# Exploring a minibinder's interface with a HigA antidote protein

A tyrosine, able both to pack and to hydrogen-bond, sits among nonpolar side chains near a run of glutamates on our target, a HigA-family addiction module antidote protein from Bacteroidota.

Target sequence: MANVFDKEGNEFRTPIAFHPGEFLLEEVEERGLKKTDFAKSIGMLPGNLSELFKGKRNINARIAVKLEIALGISAEYWLGLQSVYDLTIAREMEQV

Starting minibinder, 92 residues: SFMESQKRRRKRKARELREKFGNDPELLEVISRLIDRMPDNENARFLATPALMILRKANRILSEGDPEDPEVREEVRALLREVRRILDAVAQ

Here is the predicted structure of the unmutated complex.
Amino acid sequence: MANVFDKEGNEFRTPIAFHPGEFLLEEVEERGLKKTDFAKSIGMLPGNLSELFKGKRNINARIAVKLEIALGISAEYWLGLQSVYDLTIAREMEQV
Amino acid sequence: SFMESQKRRRKRKARELREKFGNDPELLEVISRLIDRMPDNENARFLATPALMILRKANRILSEGDPEDPEVREEVRALLREVRRILDAVAQ
């Protein structure tokens, strides 16, 4: 579902991996939210939120639902971004 | 809508990039295609955010480095080629 295919049916793969935490950081900044207040609103320790922004912590279903409630961006979208990232990293490891 | 918000952000990021990088043919092509709009389909839904984040990274590289440094400029061009690949994929 999270994958894109060209007209020959080959899976399109972005060569640049971005972690969904980077998008989350962009959303928090664009909305003018304080990071510590945002962490509290989604039940996350500020240090764990910092790890998420840096791509050291992944978005699971529980976090994705909390982000949906806090930001109005669906949990499914967050999980889709995480899946694209995870697959990109896994595929790069197989090509090394 | 979410897609319209993402389109506005892409346009802003592209404008910022043009201001820092200058009038480069690869940049102008990417900007023109982003302004024309991404299609409203499932592939575009999931690729709009990667495109936005790549533009953000390009802007950061130019802000942190010397925008006249050939290595910095080539790194940005590589990112623009990736945005172009995304645009090609969602146009199909």

All structures and outcomes here are computed rather than measured, so real binding may differ. Each mutant is compared with the reference, the best design so far.

## Lys13→Asn + Thr49→Trp

If this mutant were built, would it outbind the starting design? Probably not; they are predicted to be even. In binder helix 1, position 13 loses its salt bridge to target Glu26. In helix 3, tryptophan gives up threonine's hydrogen bond to target Tyr77 but still packs against Phe23 and Leu81.

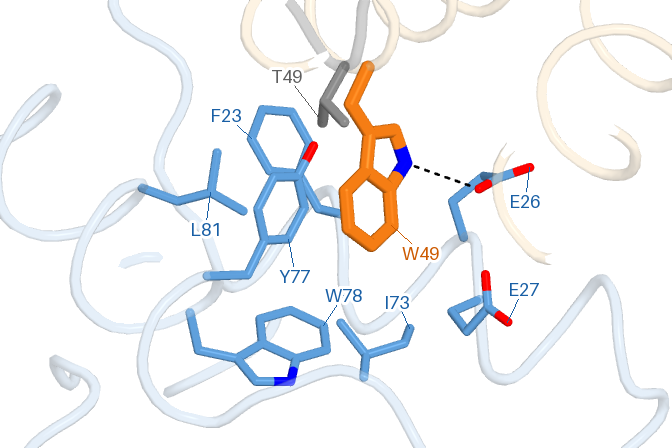
Thr49→Trp, old side chain gray and new orange, with target residues including Phe23, Tyr77 and Leu81 in blue. The close-ups each come from a single predicted structure, whose polar contacts are dashed; only those that persist from model to model count as bonds in the text.

## Thr49→Ile

What affinity change should we expect? None to speak of. Isoleucine cannot hydrogen-bond to target Tyr77, but it lies against that ring, Phe23 and Leu81. Nonpolar packing may make up for the missing hydroxyl here.

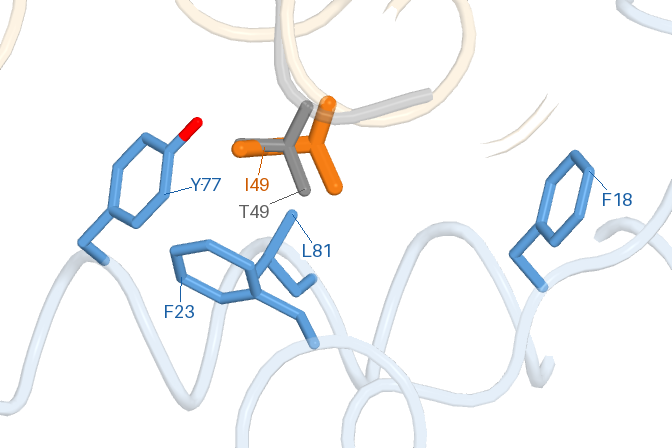
Thr49→Ile with target Phe18, Phe23, Tyr77 and Leu81.

## Lys13→His

How does this mutant compare with the reference? It is predicted to bind comparably. The salt bridge to target Glu26 dwindles to a glancing contact, suggesting that this charge pair contributes little.

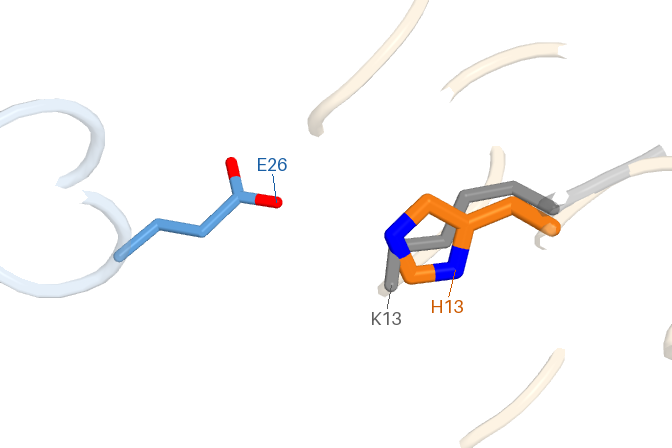
Lys13→His beside target Glu26, with the old binder overlaid on the new pose.

## Pro50→His

Is the binder worse with histidine here? No, its modelled binding improves, and the edit is kept. Proline rests on target Phe18, whereas histidine only brushes Thr14 and Val84, and binder Glu82 gains a hydrogen bond to Thr14. Replacing proline may also steady helix 3 by restoring a backbone hydrogen-bond donor.

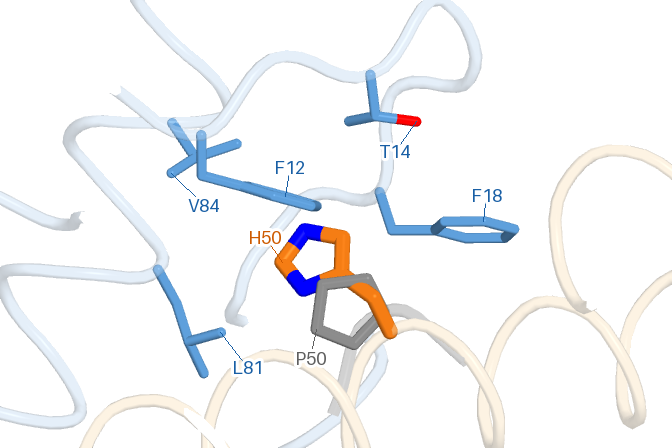
Pro50→His with target Thr14, Phe18 and Val84.

## Leu47→His

Does binding rise after this edit? Yes, in the prediction, and this becomes the reference. Leucine in helix 3 touches target Phe12; histidine reaches Val4 as well. Elsewhere, binder Arg9 no longer sits close to the like-charged target Arg31, though hydrogen bonds to target Tyr77 and Thr14 disappear. The broader packing may help.

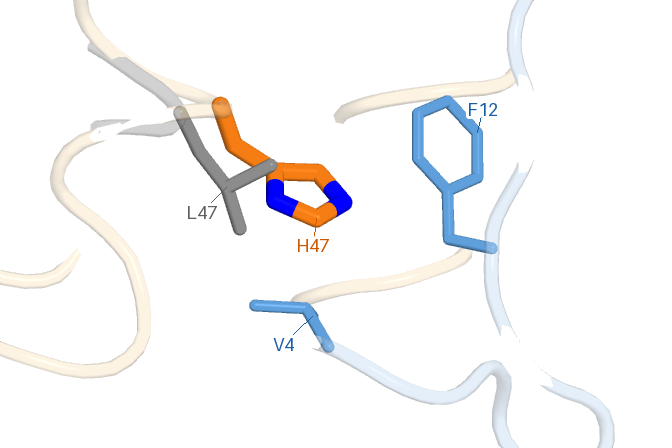
Leu47→His with target Val4 and Phe12.

## Thr49→Val

Would a valine mutant beat the reference? Probably not; it is predicted to fall short. Valine swaps threonine's hydroxyl for a methyl, losing the hydrogen bond to target Tyr77 and the contact with Leu81. The tolerated isoleucine and tryptophan both reach Leu81, which may explain the difference, although they belong to an earlier background.

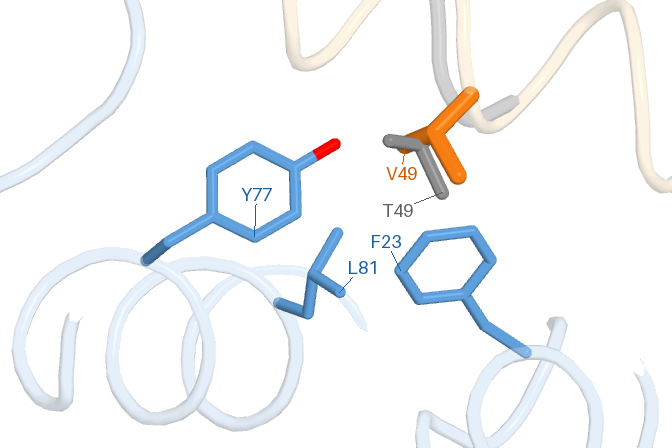
Thr49→Val with target Phe23, Tyr77 and Leu81.

## His47→Phe + Met53→Ile

What is the expected change in affinity? A large decrease. Phenylalanine loses histidine's hold on target Val4 and Phe12, while isoleucine, farther along helix 3, retains methionine's partners Phe18, Glu22 and Phe23. That points toward position 47, but neither edit is tested alone.

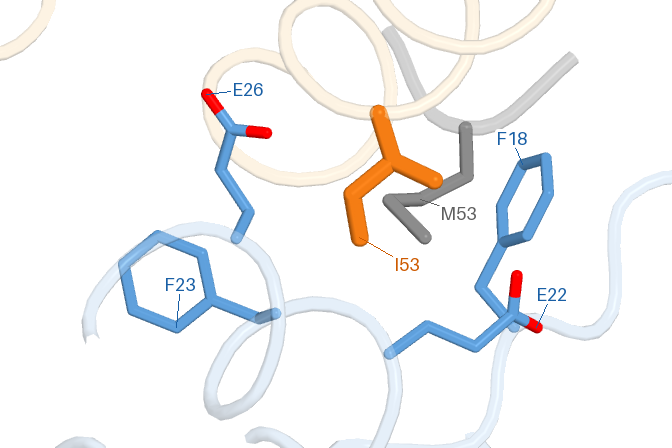
Met53→Ile with target Phe18, Glu22, Phe23 and Glu26.

## Gln6→Leu

How does leucine here measure up to the reference? It is predicted to bind better and is carried forward. Both side chains reach from helix 1 to target Phe23, but nonpolar leucine plausibly suits the ring better. Binder Arg9 also gains a salt bridge to target Glu26.

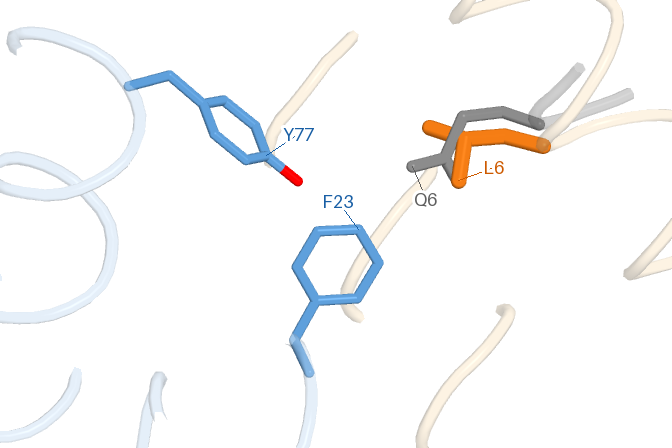
Gln6→Leu with target Phe23 and Tyr77.

## His50→Gln

Is this a worse binder than the reference? Yes, as modelled. By now histidine nestles against target Phe12, Phe18 and Val84, whereas glutamine merely grazes Ile16 and Phe18. A flat ring seems to fill this space better than a flexible amide.

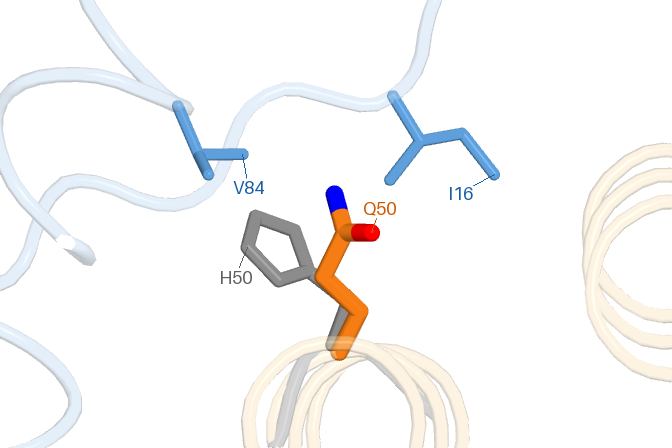
His50→Gln with target Ile16 and Val84, the old binder overlaid on the new pose.

## Lys13→Arg + Phe46→Ile

Does binding rise with this pair? Yes, computed binding rises, and both edits stay. Arginine preserves the salt bridge to target Glu26, and isoleucine in helix 3 meets the same Val4, Tyr77, Gly80 and Leu81 as phenylalanine. Binder Glu42 gains a hydrogen bond to target Ser74, but the contacts do not reveal which edit helps.

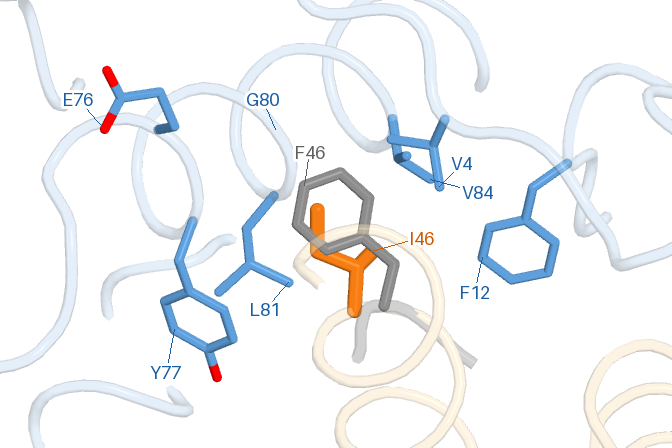
Phe46→Ile with target Val4, Tyr77, Gly80 and Leu81.

## Arg9→Lys

Would this mutant, once built, outdo the reference? Probably not; it is predicted to fall far short. Lysine in helix 1 keeps the salt bridge to target Glu27 and adds one to Glu30, so local contacts do not explain the drop. Farther off, helix 4 loses hydrogen bonds to target Arg13 and Thr14. Charge alone is apparently not enough.

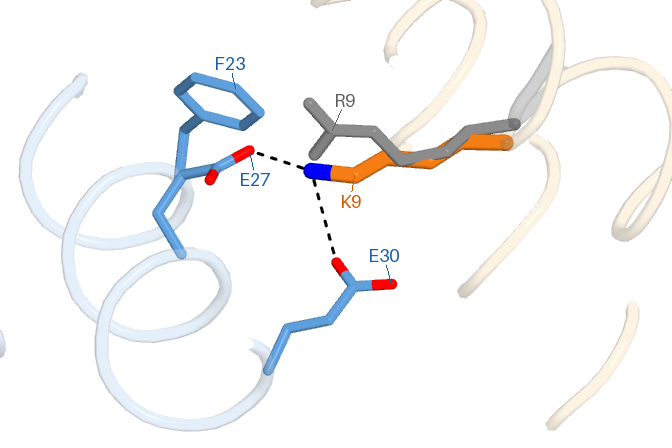
Arg9→Lys with target Phe23, Glu27 and Glu30, the old binder overlaid on the new pose.

## Arg8→Phe + Ile54→Ala

What should happen to affinity? A steep fall is predicted. Position 8 in helix 1 has no lasting target contact either way. In helix 3, position 54 trades target Ile16 for Phe18, and binder Asn43 loses contacts with target Val4 and Phe5. Either lost bulk or the new aromatic could be responsible.

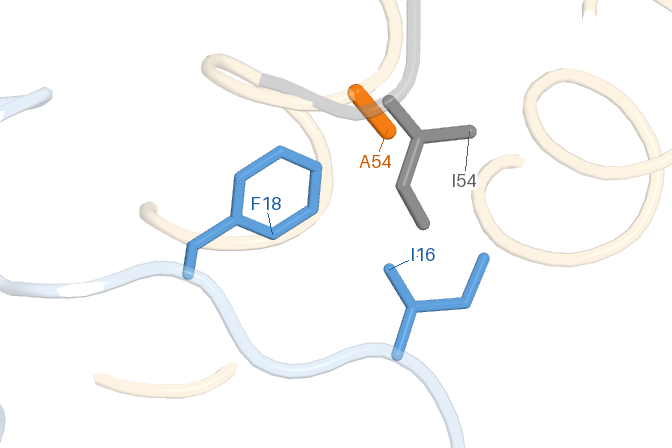
Ile54→Ala with target Ile16 and Phe18.

## Arg9→Asn + Ile46→Met

How does this pair compare with the reference? Its modelled binding is far worse. Neutral asparagine still touches target Glu30 but loses the salt bridge to Glu27, while methionine keeps isoleucine's partners. Given the lysine result, losing arginine is the likelier cause, though methionine may contribute.

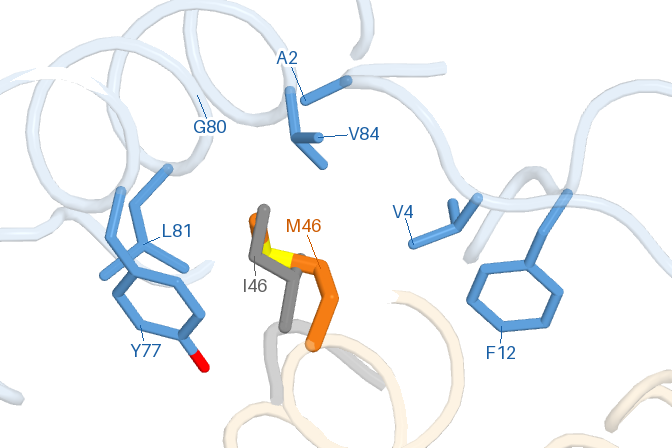
Ile46→Met with target Val4, Tyr77, Gly80 and Leu81.

## Ile54→Leu

Is the binder worse for this swap? No, it is expected to bind about the same, and the reference stands. Both isomers pack against target Ile16, so the position of the branch seems to matter little.

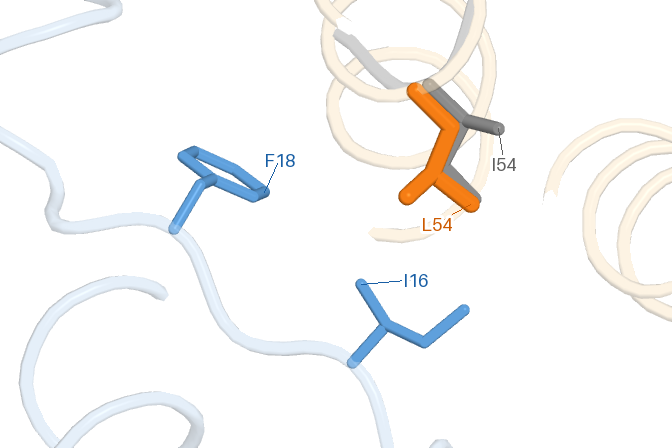
Ile54→Leu with target Ile16 and Phe18.

## Arg9→Phe + Glu42→Phe

Does binding rise with these rings? No, predicted binding falls sharply. Binder Phe9 lies against target Glu27 and Glu30 without pairing with their charges. In helix 3, Phe42 exchanges the hydrogen bond to target Ser74 for packing against Glu76 and Tyr77. Either lost polar interaction could matter.

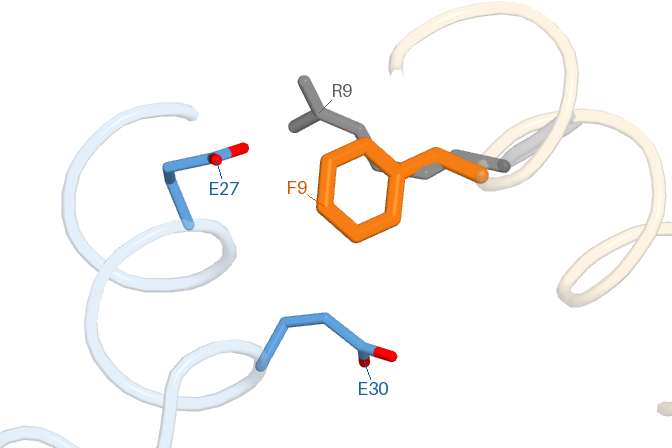
Arg9→Phe with target Glu27 and Glu30, the old binder overlaid on the new pose.

## Asn43→Met + Thr49→Ser

Would this mutant beat the reference? Most likely yes, by the prediction, and both edits are adopted. Asparagine in helix 3 touches target Val4 and hydrogen-bonds to the Phe5 backbone; the longer methionine lies along Phe5, Asp6 and Lys7. Serine gives up target Leu81 but, unlike valine, keeps the hydrogen bond to Tyr77. The credit cannot be divided.

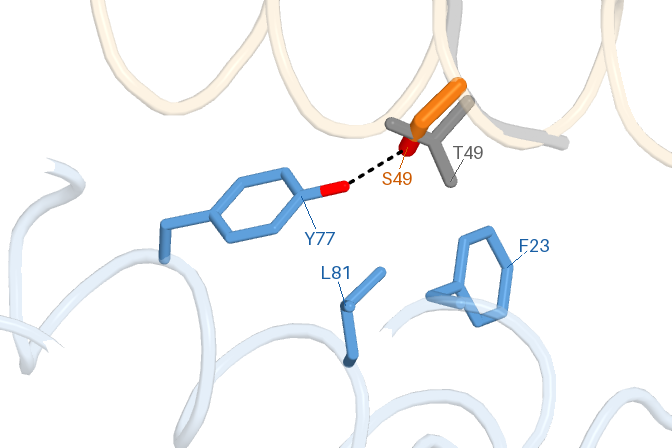
Thr49→Ser with target Phe23, Tyr77 and Leu81.

## His50→Arg + Ala89→Ile

What affinity change is expected here? A large decrease. Of histidine's target partners Phe12, Phe23 and Val84, arginine keeps only Val84. In helix 4, position 89 loses its contact with target Asp6 and its backbone hydrogen bond to Lys7, and the whole binder shifts. A charge among aromatic rings, added bulk at 89, or both may be to blame.

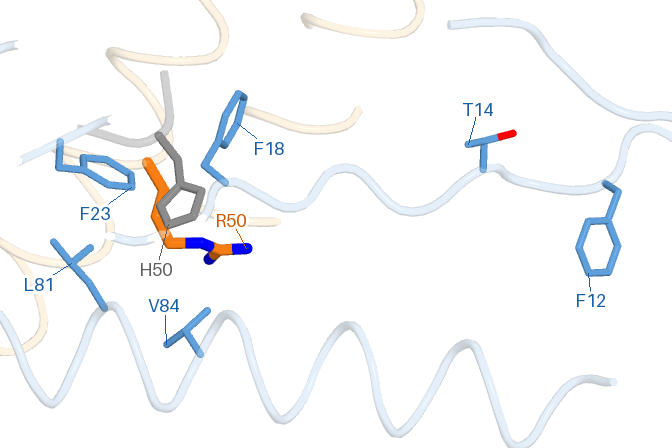
His50→Arg with target Phe12, Phe23 and Val84.

## The resulting design and what the target favors

The best design overall carries Gln6→Leu + Lys13→Arg + Asn43→Met + Phe46→Ile + Leu47→His + Thr49→Ser + Pro50→His. It is predicted to bind far better than the start, with a confidently modelled interface.

Final sequence: SFMESLKRRRKRRARELREKFGNDPELLEVISRLIDRMPDNEMARIHASHALMILRKANRILSEGDPEDPEVREEVRALLREVRRILDAVAQ

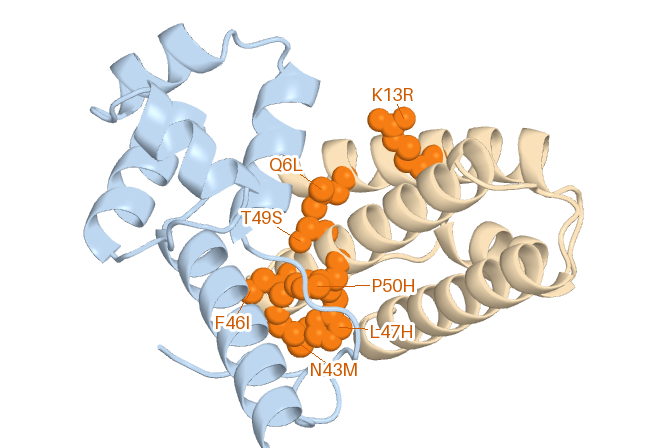
The final complex, target pale blue and binder pale orange, with side chains that differ from the start as orange spheres.

The predictions favor a helix 3 that covers the target's nonpolar surface. Binder His47 and His50 meet target Phe12, and each is supported by a single edit. Met43, Ile46 and Ser49 are favored only as members of pairs. Position 49 seems to need either a hydroxyl for target Tyr77 or enough reach for Leu81, and position 54 accepts isoleucine or leucine against target Ile16.

On helix 1, the predictions favor leucine at 6 and arginine at 9, facing the target's glutamates, while position 13 is permissive. Helix 4 adds hydrogen bonds to the target's loop at Lys7, Arg13 and Thr14. The predictions argue against replacing binder Arg9, even with lysine, giving up His50, or placing valine at 49. Less certainly, because each comes with a second edit, they disfavor phenylalanine at 47, alanine at 54 and isoleucine at 89.